# Designing a minibinder against a DUF2325 domain-containing protein

The target is a DUF2325 domain-containing protein from Bacillaceae.

Target sequence: MANTLLVVGGNQDKTFKKMGDRFELKVLHHPGESKKSGNKKEYQTLINKADCVVVLKGAINRKSMIMVKEICKEQNKTIVYHQGRGVTGAIQSSLAYFEGLSA

Starting binder sequence: SRARRLIRELARALARFPRTEITIEDGDGRRVLRSEFTSSQSQAERERKVEAIFETMDRYMRQGGVAVFINNAALPIFLMKLFLAWRRARQ

Modelled complex:
């Protein structure tokens, strides 16, 4: 049985799904842009499907972050925030690190 | 045990980075745990801290939500994979 992870933020959908495949996770992704962040129902549906949520704070607008935080609280979902700078570089480092473990 | 092996696995990954900070907040935003990891700590110390992190995440997830803050972008997905497996191993 595969666990489902929602990633909110960033635009590297293929990279997130590649990492998910490596860890036997189903990955759902939402970019968290301000124009799309006005739909609370969209976040509710995605978060409901997820076992846990990862937020890329450097690549999400504030409105979406607040919505996701509140919905995760309402649905008792674990939320993990990435707080570092250079989100793109950090994702590339994550991929390189875990590719080194897959031998 | 399998749960213990998952703790050791995260602890080993944390040792590969010079510094990682993990903070956990409950559903009301109150800090309930802060752990710092450095490359100079003993493996036993890392394992103790990881176990405390997993236990804290599990406890507060059942009580209305938990937020985990981590300053290492390489680890969030790996942490969540290992945490979910650890929870399953305990059932």
């Amino acid at each position: 049985m595969a666990n489902t992870l929602l990633v909110v933020g960033g635009n590297q959908d293929k990279t997130f799904k590649k990492m998910g495949d490596r860890f036997e996770l189903k990955v759902l992704h939402h970019p968290g842009e301000s124009k799309k962040s006005g739909n609370k129902k969209e976040y509710q549906t995605l978060i409901n499907k997820a076992d846990c949520v990862v937020v890329l704070k450097g690549a999400i607008n504030r409105k979406s972050m607040i919505m996701v935080k509140e919905i995760c609280k309402e649905q008792n979902k674990t939320i993990v925030y990435h707080q570092g700078r250079g989100v793109t570089g950090a994702i590339q480092s994550s991929l390189a690190y875990f590719e080194g473990l897959s031998a | 045990s399998r749960a213990r092996r998952l703790i050791r696995e995260l602890a080993r990954a944390l040792a590969r980075f010079p510094r990682t900070e993990i903070t956990i907040e409950d559903g009301d935003g109150r800090r309930v745990l802060r752990s710092e990891f450095t490359s100079s700590q003993s493996q036993a110390e890392r394992e103790r801290k990881v176990e405390a992190i997993f236990e804290t995440m599990d406890r507060y997830m059942r009580q209305g939500g938990v937020a985990v803050f981590i300053n290492n972008a390489a680890l969030p997905i790996f942490l969540m994979k290992l945490f979910l497996a650890w929870r399953r191993a305990r059932q």

Nothing here was measured; all structures and effects on binding are computed predictions.

## The binder's third strand and its loops

The first variant carries Phe69His, in the binder's third strand. The starting design, our baseline, has no reliable placement on the target, so Phe69 has no assignable partners. There is reason to expect that Phe69His makes binding neither stronger nor weaker. The pose stays uncertain with this smaller, more polar ring, and the baseline stands.

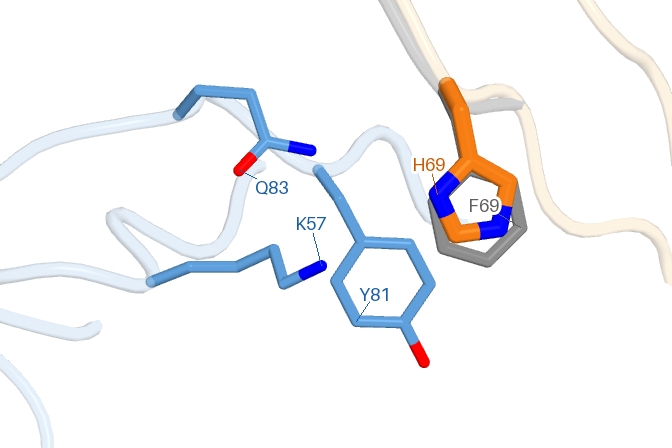
Phe69His is shown with the old side chain in gray, the new one in orange, and target Lys57, Tyr81 and Gln83 in blue. Only one of the repeated predictions is pictured each time, with dashes for its possible hydrogen bonds; the discussion ignores those that don't recur across predictions.

Ala73Pro changes a residue in the loop after that strand, also without defined contacts. With this substitution included, the binder is predicted to track the baseline closely. Proline restricts the backbone, but no dependable pose emerges, and Ala73 stays.

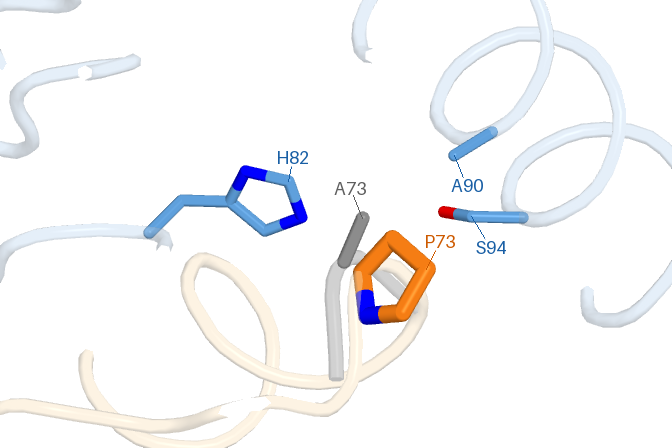
Ala73Pro is shown with target His82, Ala90 and Ser94.

Asn72Leu replaces a polar residue of the same loop, again with unknown partners. Relative to the baseline, predicted binding is essentially unchanged. Leu72 grazes target His82 and Ser94, probably too lightly to matter, and is not kept.

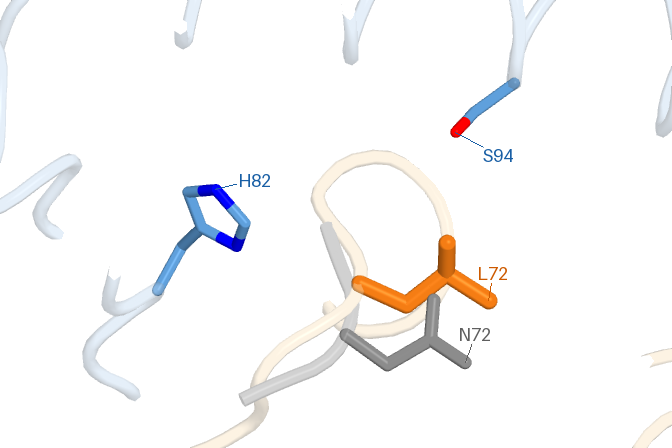
Asn72Leu is shown with target His82 and Ser94.

The next variant combines Phe17Lys, in a loop, with Val68Phe, in the third strand. Neither original residue has established contacts. The prediction is impaired binding. The pose remains unresolved, so contacts cannot explain the loss or assign it to either substitution, and both are dropped.

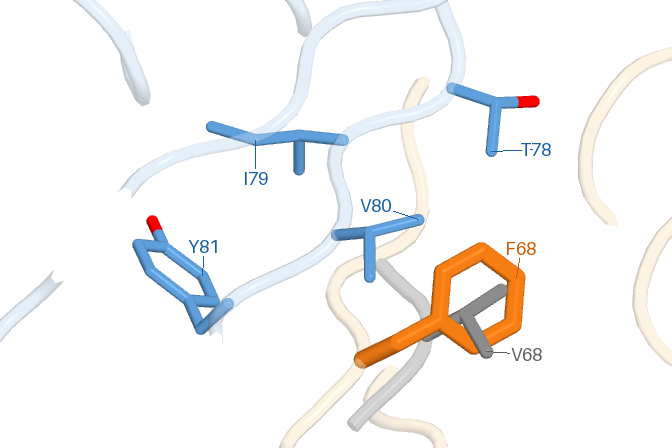
Val68Phe is shown with target Thr78, Ile79, Val80 and Tyr81.

Phe69Leu swaps the still unplaced Phe69 ring for an aliphatic side chain. With it in place, the modelled binder appears to match the baseline. Like histidine, leucine yields no settled pose, and Phe69 remains.

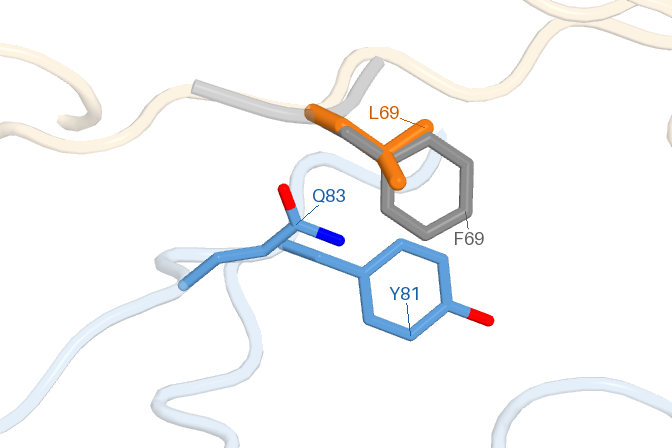
Phe69Leu is shown with target Tyr81 and Gln83.

## The binder's third helix and the target's sheet

Pro76Lys and Lys81Arg together alter the binder's third helix, where contacts are likewise undefined. There is reason to expect that the pair makes binding weaker. Without a trustworthy pose the cause stays open, and neither is retained.

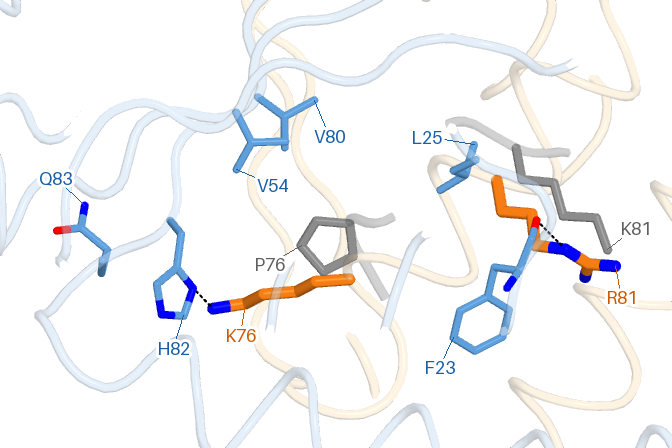
Pro76Lys and Lys81Arg are shown with target Phe23, Leu25, Val54, Val80 and His82.

Ile77Phe enlarges a hydrophobic residue of that helix with no known partners. As long as it is included, the binder is expected to outbind the baseline. The complex now has a defined pose, with Phe77 against target Leu5, Val7 and Met19. Phenylalanine plausibly reaches this nonpolar patch better than the compact, beta-branched isoleucine. This variant becomes the baseline.

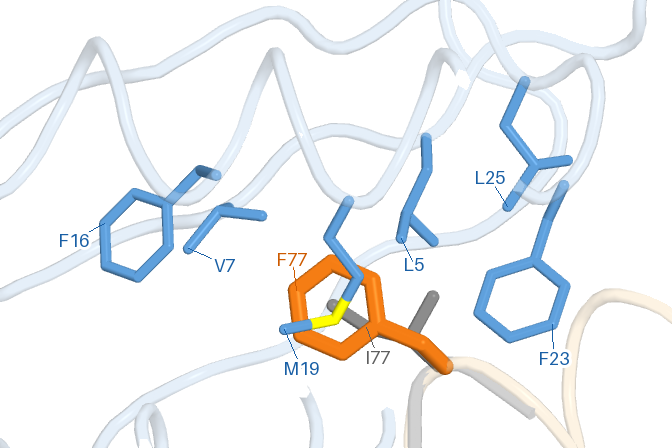
Ile77Phe is shown with target Leu5, Val7, Phe16 and Met19.

Ile70Leu lies in the third strand, where Ile70 rests on target Val80 and forms backbone hydrogen bonds with target Tyr81 and Gln83. Relative to the baseline, computed binding holds steady. Leu70 keeps these contacts except the bond to Gln83. The two isomers seem to offer similar packing, and Ile70 stays.

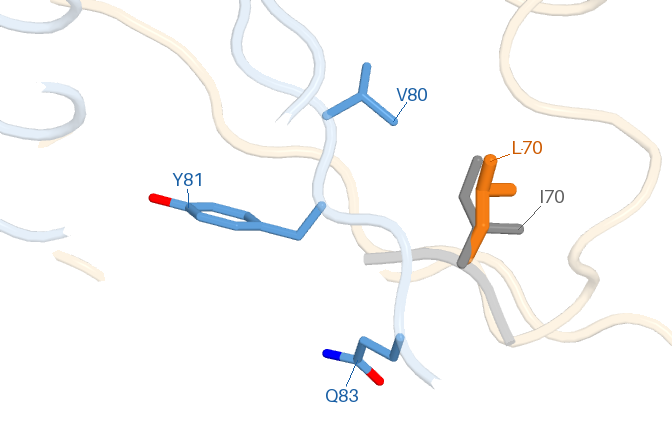
Ile70Leu is shown with target Val80, Tyr81 and Gln83.

Pro76Arg replaces a helix residue that sits against target Val54 and Val80. The prediction is severely impaired binding. The defined pose disappears, probably because a long, charged side chain is hard to accommodate against valines, which cannot compensate for its lost hydration. Pro76 is kept.

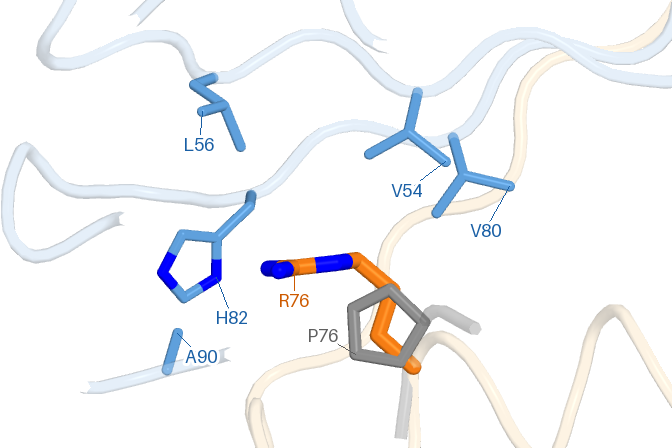
Pro76Arg is shown with target Val54, Leu56, Val80 and His82.

Ala13Tyr is paired with Pro76Glu. Ala13, in the binder's first helix, touches target Tyr97, while Pro76 covers the same target valines. With both in place, the modelled binder appears to underperform the baseline. The pose is again uncertain, and the pair is discarded. Every variant with a charge at position 76 fares worse, suggesting a nonpolar site, although the bulk of Tyr13 may also contribute here.

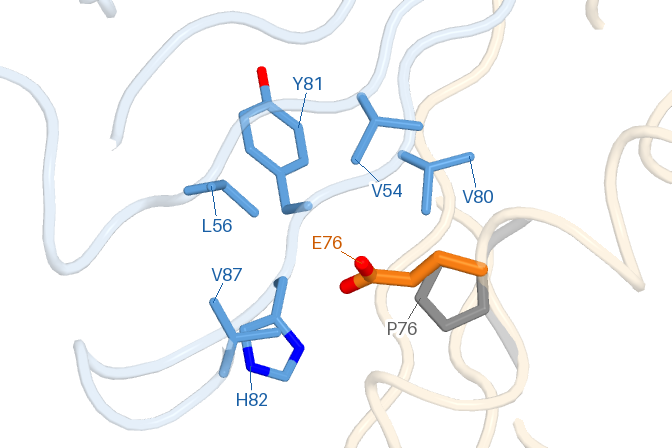
Pro76Glu is shown with target Val54, Leu56, Val80 and His82.

Phe78Tyr adds a hydroxyl to a third-helix ring lying against target Phe23 and Phe98. There is reason to expect binding of about the same strength. Tyr78 retains both partners. Elsewhere, binder Arg16 gains a hydrogen bond to target Tyr97, while binder Ile70 loses its backbone bond to target Gln83. Preserved ring packing likely explains the tie, and Phe78 stays.

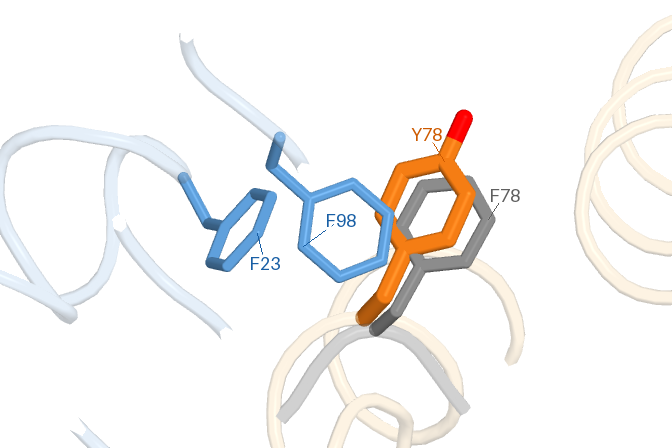
Phe78Tyr is shown with target Phe23 and Phe98.

## The target's Asn76 loop and adjoining strand

Met61Val and Ala67Ser come together. Met61, in the binder's second helix, only brushes target Asp51, Asn76 and Thr78, and Ala67, in the third strand, leans on target Tyr81. With this pair included, the binder is predicted to outbind the baseline. Val61 settles against target Asn76 and Lys77, while Ser67 keeps the Tyr81 contact. A closer fit to the loop may help, but neither substitution can be credited alone. Both enter the baseline.

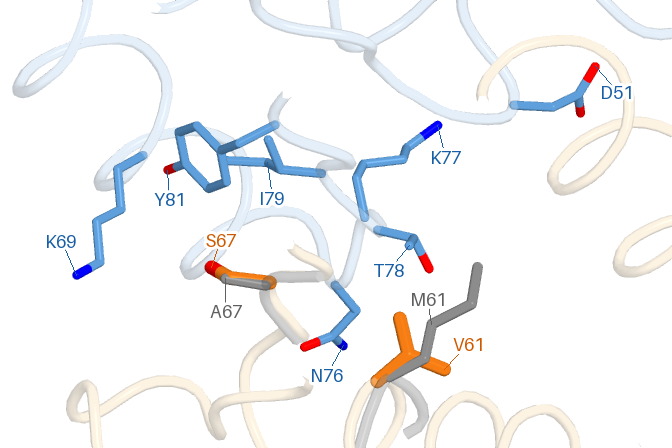
Met61Val and Ala67Ser are shown with target Asp51, Asn76, Lys77, Thr78 and Tyr81.

Gly64Tyr changes a binder loop residue whose backbone hydrogen-bonds to target Asn76. Relative to the baseline, predicted binding deteriorates. Tyr64 loses that bond and merely skims target Lys73 and Asn76, although binder Gly27 gains a backbone bond to Lys73. Glycine may permit a loop geometry that larger residues disfavor, and it is retained.

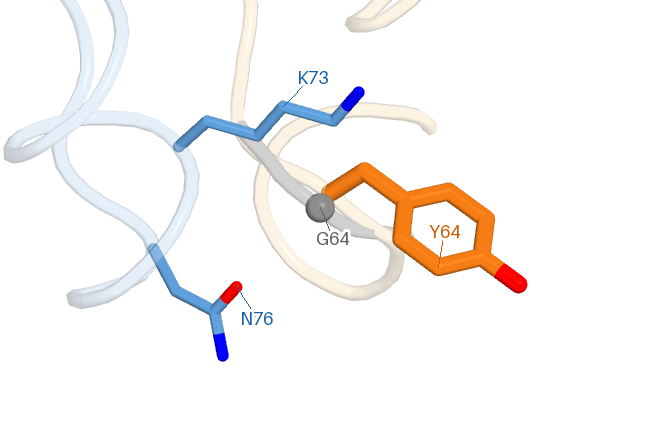
Gly64Tyr is shown with target Lys73 and Asn76.

## The hydrophobic surface between the target's sheet and helices

Met80Ala shortens a third-helix residue that presses on target Leu5, Cys52, Thr78 and Val80. The prediction is greatly improved binding. Ala80 makes only light contact with target Leu5, Cys52, Val54 and Val80, but other binder residues gain: Pro76 meets target His82, Phe77 reaches target Val54, and Val66 bonds backbone to backbone with target Lys77. Binder Arg16, Phe69 and Ala73 lose packing on target Leu101, Gln83 and His82, respectively.

Methionine probably acts as a wedge, and removing it lets the helix and strand seat better. A residue can touch the target extensively and still be too large. Ala80 joins the baseline.

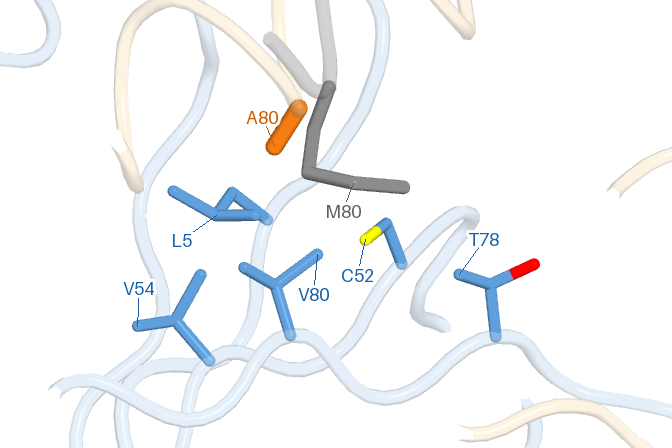
Met80Ala is shown with target Leu5, Cys52, Val54, Thr78 and Val80.

Val61Met restores the original methionine, alongside Lys81Tyr in the third helix. Val61 contacts target Asn76 and Lys77, and Lys81 contacts target Phe23. With both substitutions in place, the modelled binder appears to outbind the baseline. Met61 keeps only Lys77, while the binder's new Tyr81 spreads across target Phe23, Leu25, Phe98 and Leu101.

Binder Glu9, Ala74 and Leu75 gain packing on target Leu101, Ser93 and Tyr97, respectively, while Ala74 loses a backbone bond to target Ser94 and Phe77 leaves target Met19. Covering a hydrophobic patch with a broad ring is a plausible source of the gain, though the substitutions are not tested separately. Both are carried forward.

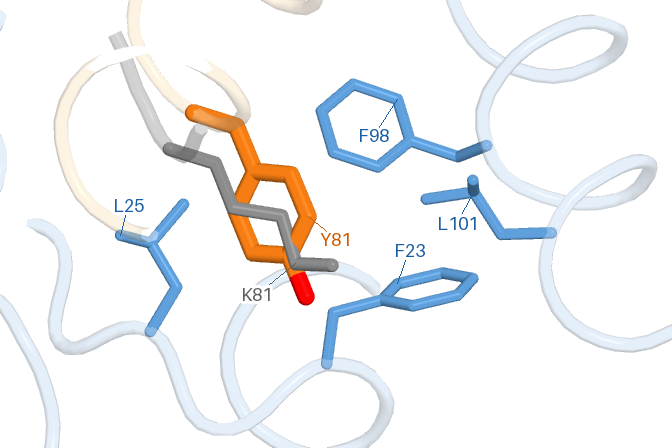
Lys81Tyr is shown with target Phe23, Leu25, Phe98 and Leu101.

Ala80Gly removes the methyl group that lightly touches target Leu5, Cys52, Val54 and Val80. There is reason to expect that it makes binding much weaker. Gly80 grazes only Leu5 and Cys52. Binder Met61 and Val66 lose their hold on target Lys77, and binder Glu9 leaves target Leu101, despite new contacts from binder Gly27, Phe69 and Ile70. Glycine may leave a cavity and destabilize the helix, whereas alanine favors a helix without methionine's bulk. Ala80 stays.

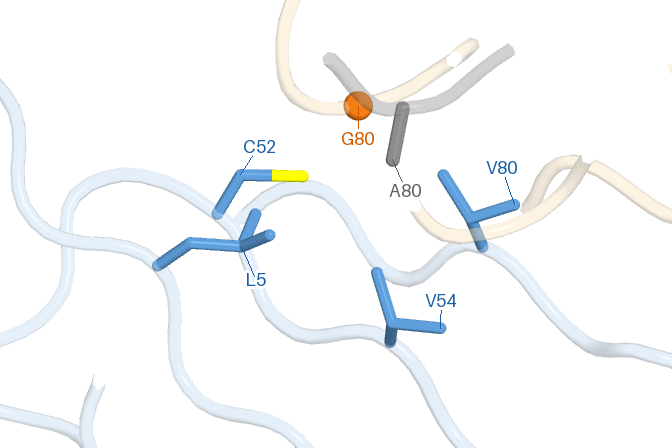
Ala80Gly is shown with target Leu5, Cys52, Val54 and Val80.

Phe77Leu and Phe78Val remove adjacent rings. Phe77 nestles among target Leu5, Val7, Phe16, Val54, His82, Ala90 and Phe98, and Phe78 lies on target Tyr97, Phe98 and Leu101. With this pair included, the binder is expected to track the baseline closely.

The pose shifts, bringing Leu77 against target Val7, Phe16, Leu56 and Ser94, and Val78 against target Ser94, Tyr97 and Phe98. Among other changes, binder Val66 and Ile70 gain backbone hydrogen bonds, while binder Asp28 loses its salt bridge to target Lys73 and binder Gly64 its bond to target Asn76. Repacking apparently compensates for the smaller side chains, so aromatic rings may not be essential here. The baseline keeps both phenylalanines.

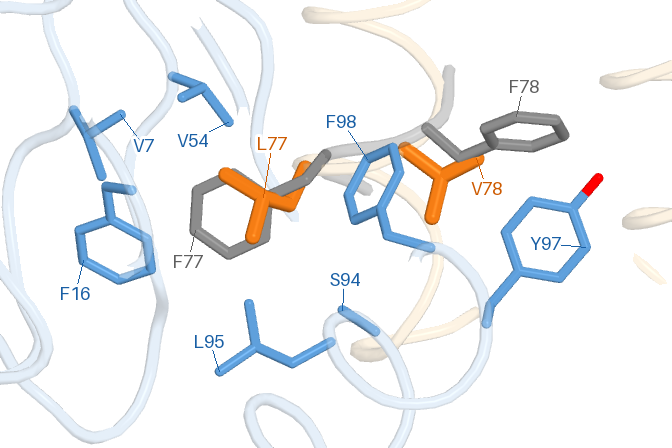
Phe77Leu and Phe78Val are shown with target Val7, Phe16, Ser94, Tyr97 and Phe98.

## The binder's second helix and the loop after it

Met61Gln puts a polar amide where methionine rests on target Lys77. Relative to the baseline, computed binding persists largely unchanged. Gln61 keeps that contact and adds hydrogen bonds to target Thr78 and the backbone of target Asn76. These bonds may simply replace ones made with water, for little net gain. Met61 stays.

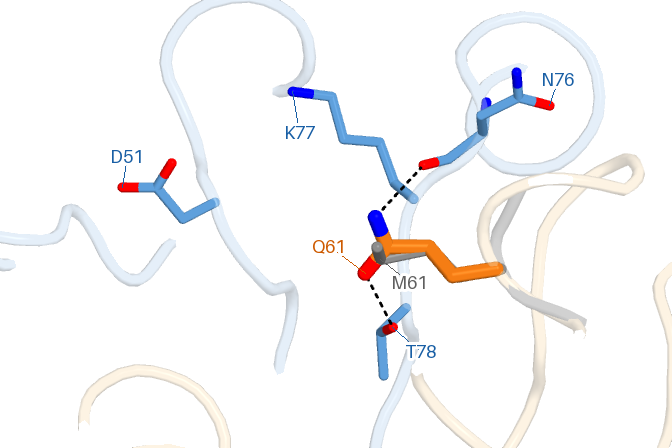
Met61Gln is shown with target Asp51, Asn76, Lys77 and Thr78.

Gln63Tyr and Gly64Leu alter the binder loop, where Gln63 brushes target Asn76 and the Gly64 backbone hydrogen-bonds to it. The prediction is strongly impaired binding. Both new residues only skim Asn76. Binder Met61 and Val66 lose their contacts with target Lys77, Ala74 trades packing on target Ser93 for a backbone bond to target Ser94, and Phe77 gains target Leu56. As with Gly64Tyr, losing glycine may distort the loop, though Tyr63 could share the blame. Neither substitution is kept.

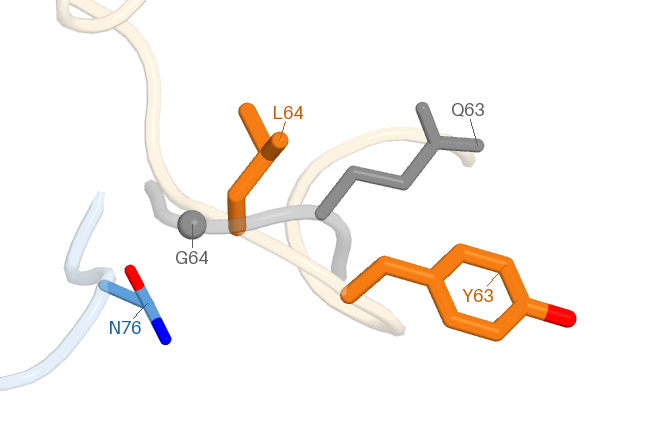
Gln63Tyr and Gly64Leu are shown with target Asn76, with the old binder laid onto the new pose.

## The interface as a whole

The best design carries Ala67Ser, Ile77Phe, Met80Ala and Lys81Tyr. It has a confidently modelled interface and is predicted to bind far better than the starting design.

Final binder sequence: SRARRLIRELARALARFPRTEITIEDGDGRRVLRSEFTSSQSQAERERKVEAIFETMDRYMRQGGVSVFINNAALPFFLAYLFLAWRRARQ

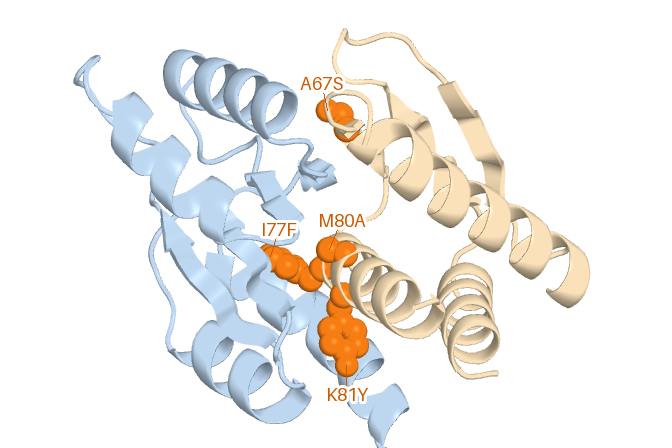
The final complex is shown with the target in pale blue, the binder in pale orange, and the side chains that differ from the start as orange spheres.

The predictions favor a binder whose third helix fits the contours of the target's hydrophobic surface. At binder position 77, they favor a nonpolar side chain that reaches toward target Val7 and Phe16: phenylalanine improves on isoleucine, and leucine is tolerated alongside Val78. Position 78 also accepts phenylalanine or tyrosine. Position 80 does best with alanine, far ahead of both methionine and glycine. Tyrosine at position 81 covers the patch around target Phe23 and Phe98, though its support comes from a paired substitution.

They also favor backbone pairing of binder Val66 and Val68 with target Lys77, Ile79 and Tyr81, preceded by a glycine at position 64 that bonds to target Asn76. Binder position 61 appears more permissive. The changes to avoid, by these predictions, are a charge in place of Pro76, a bulky residue in place of Gly64, and either a long side chain or none at position 80.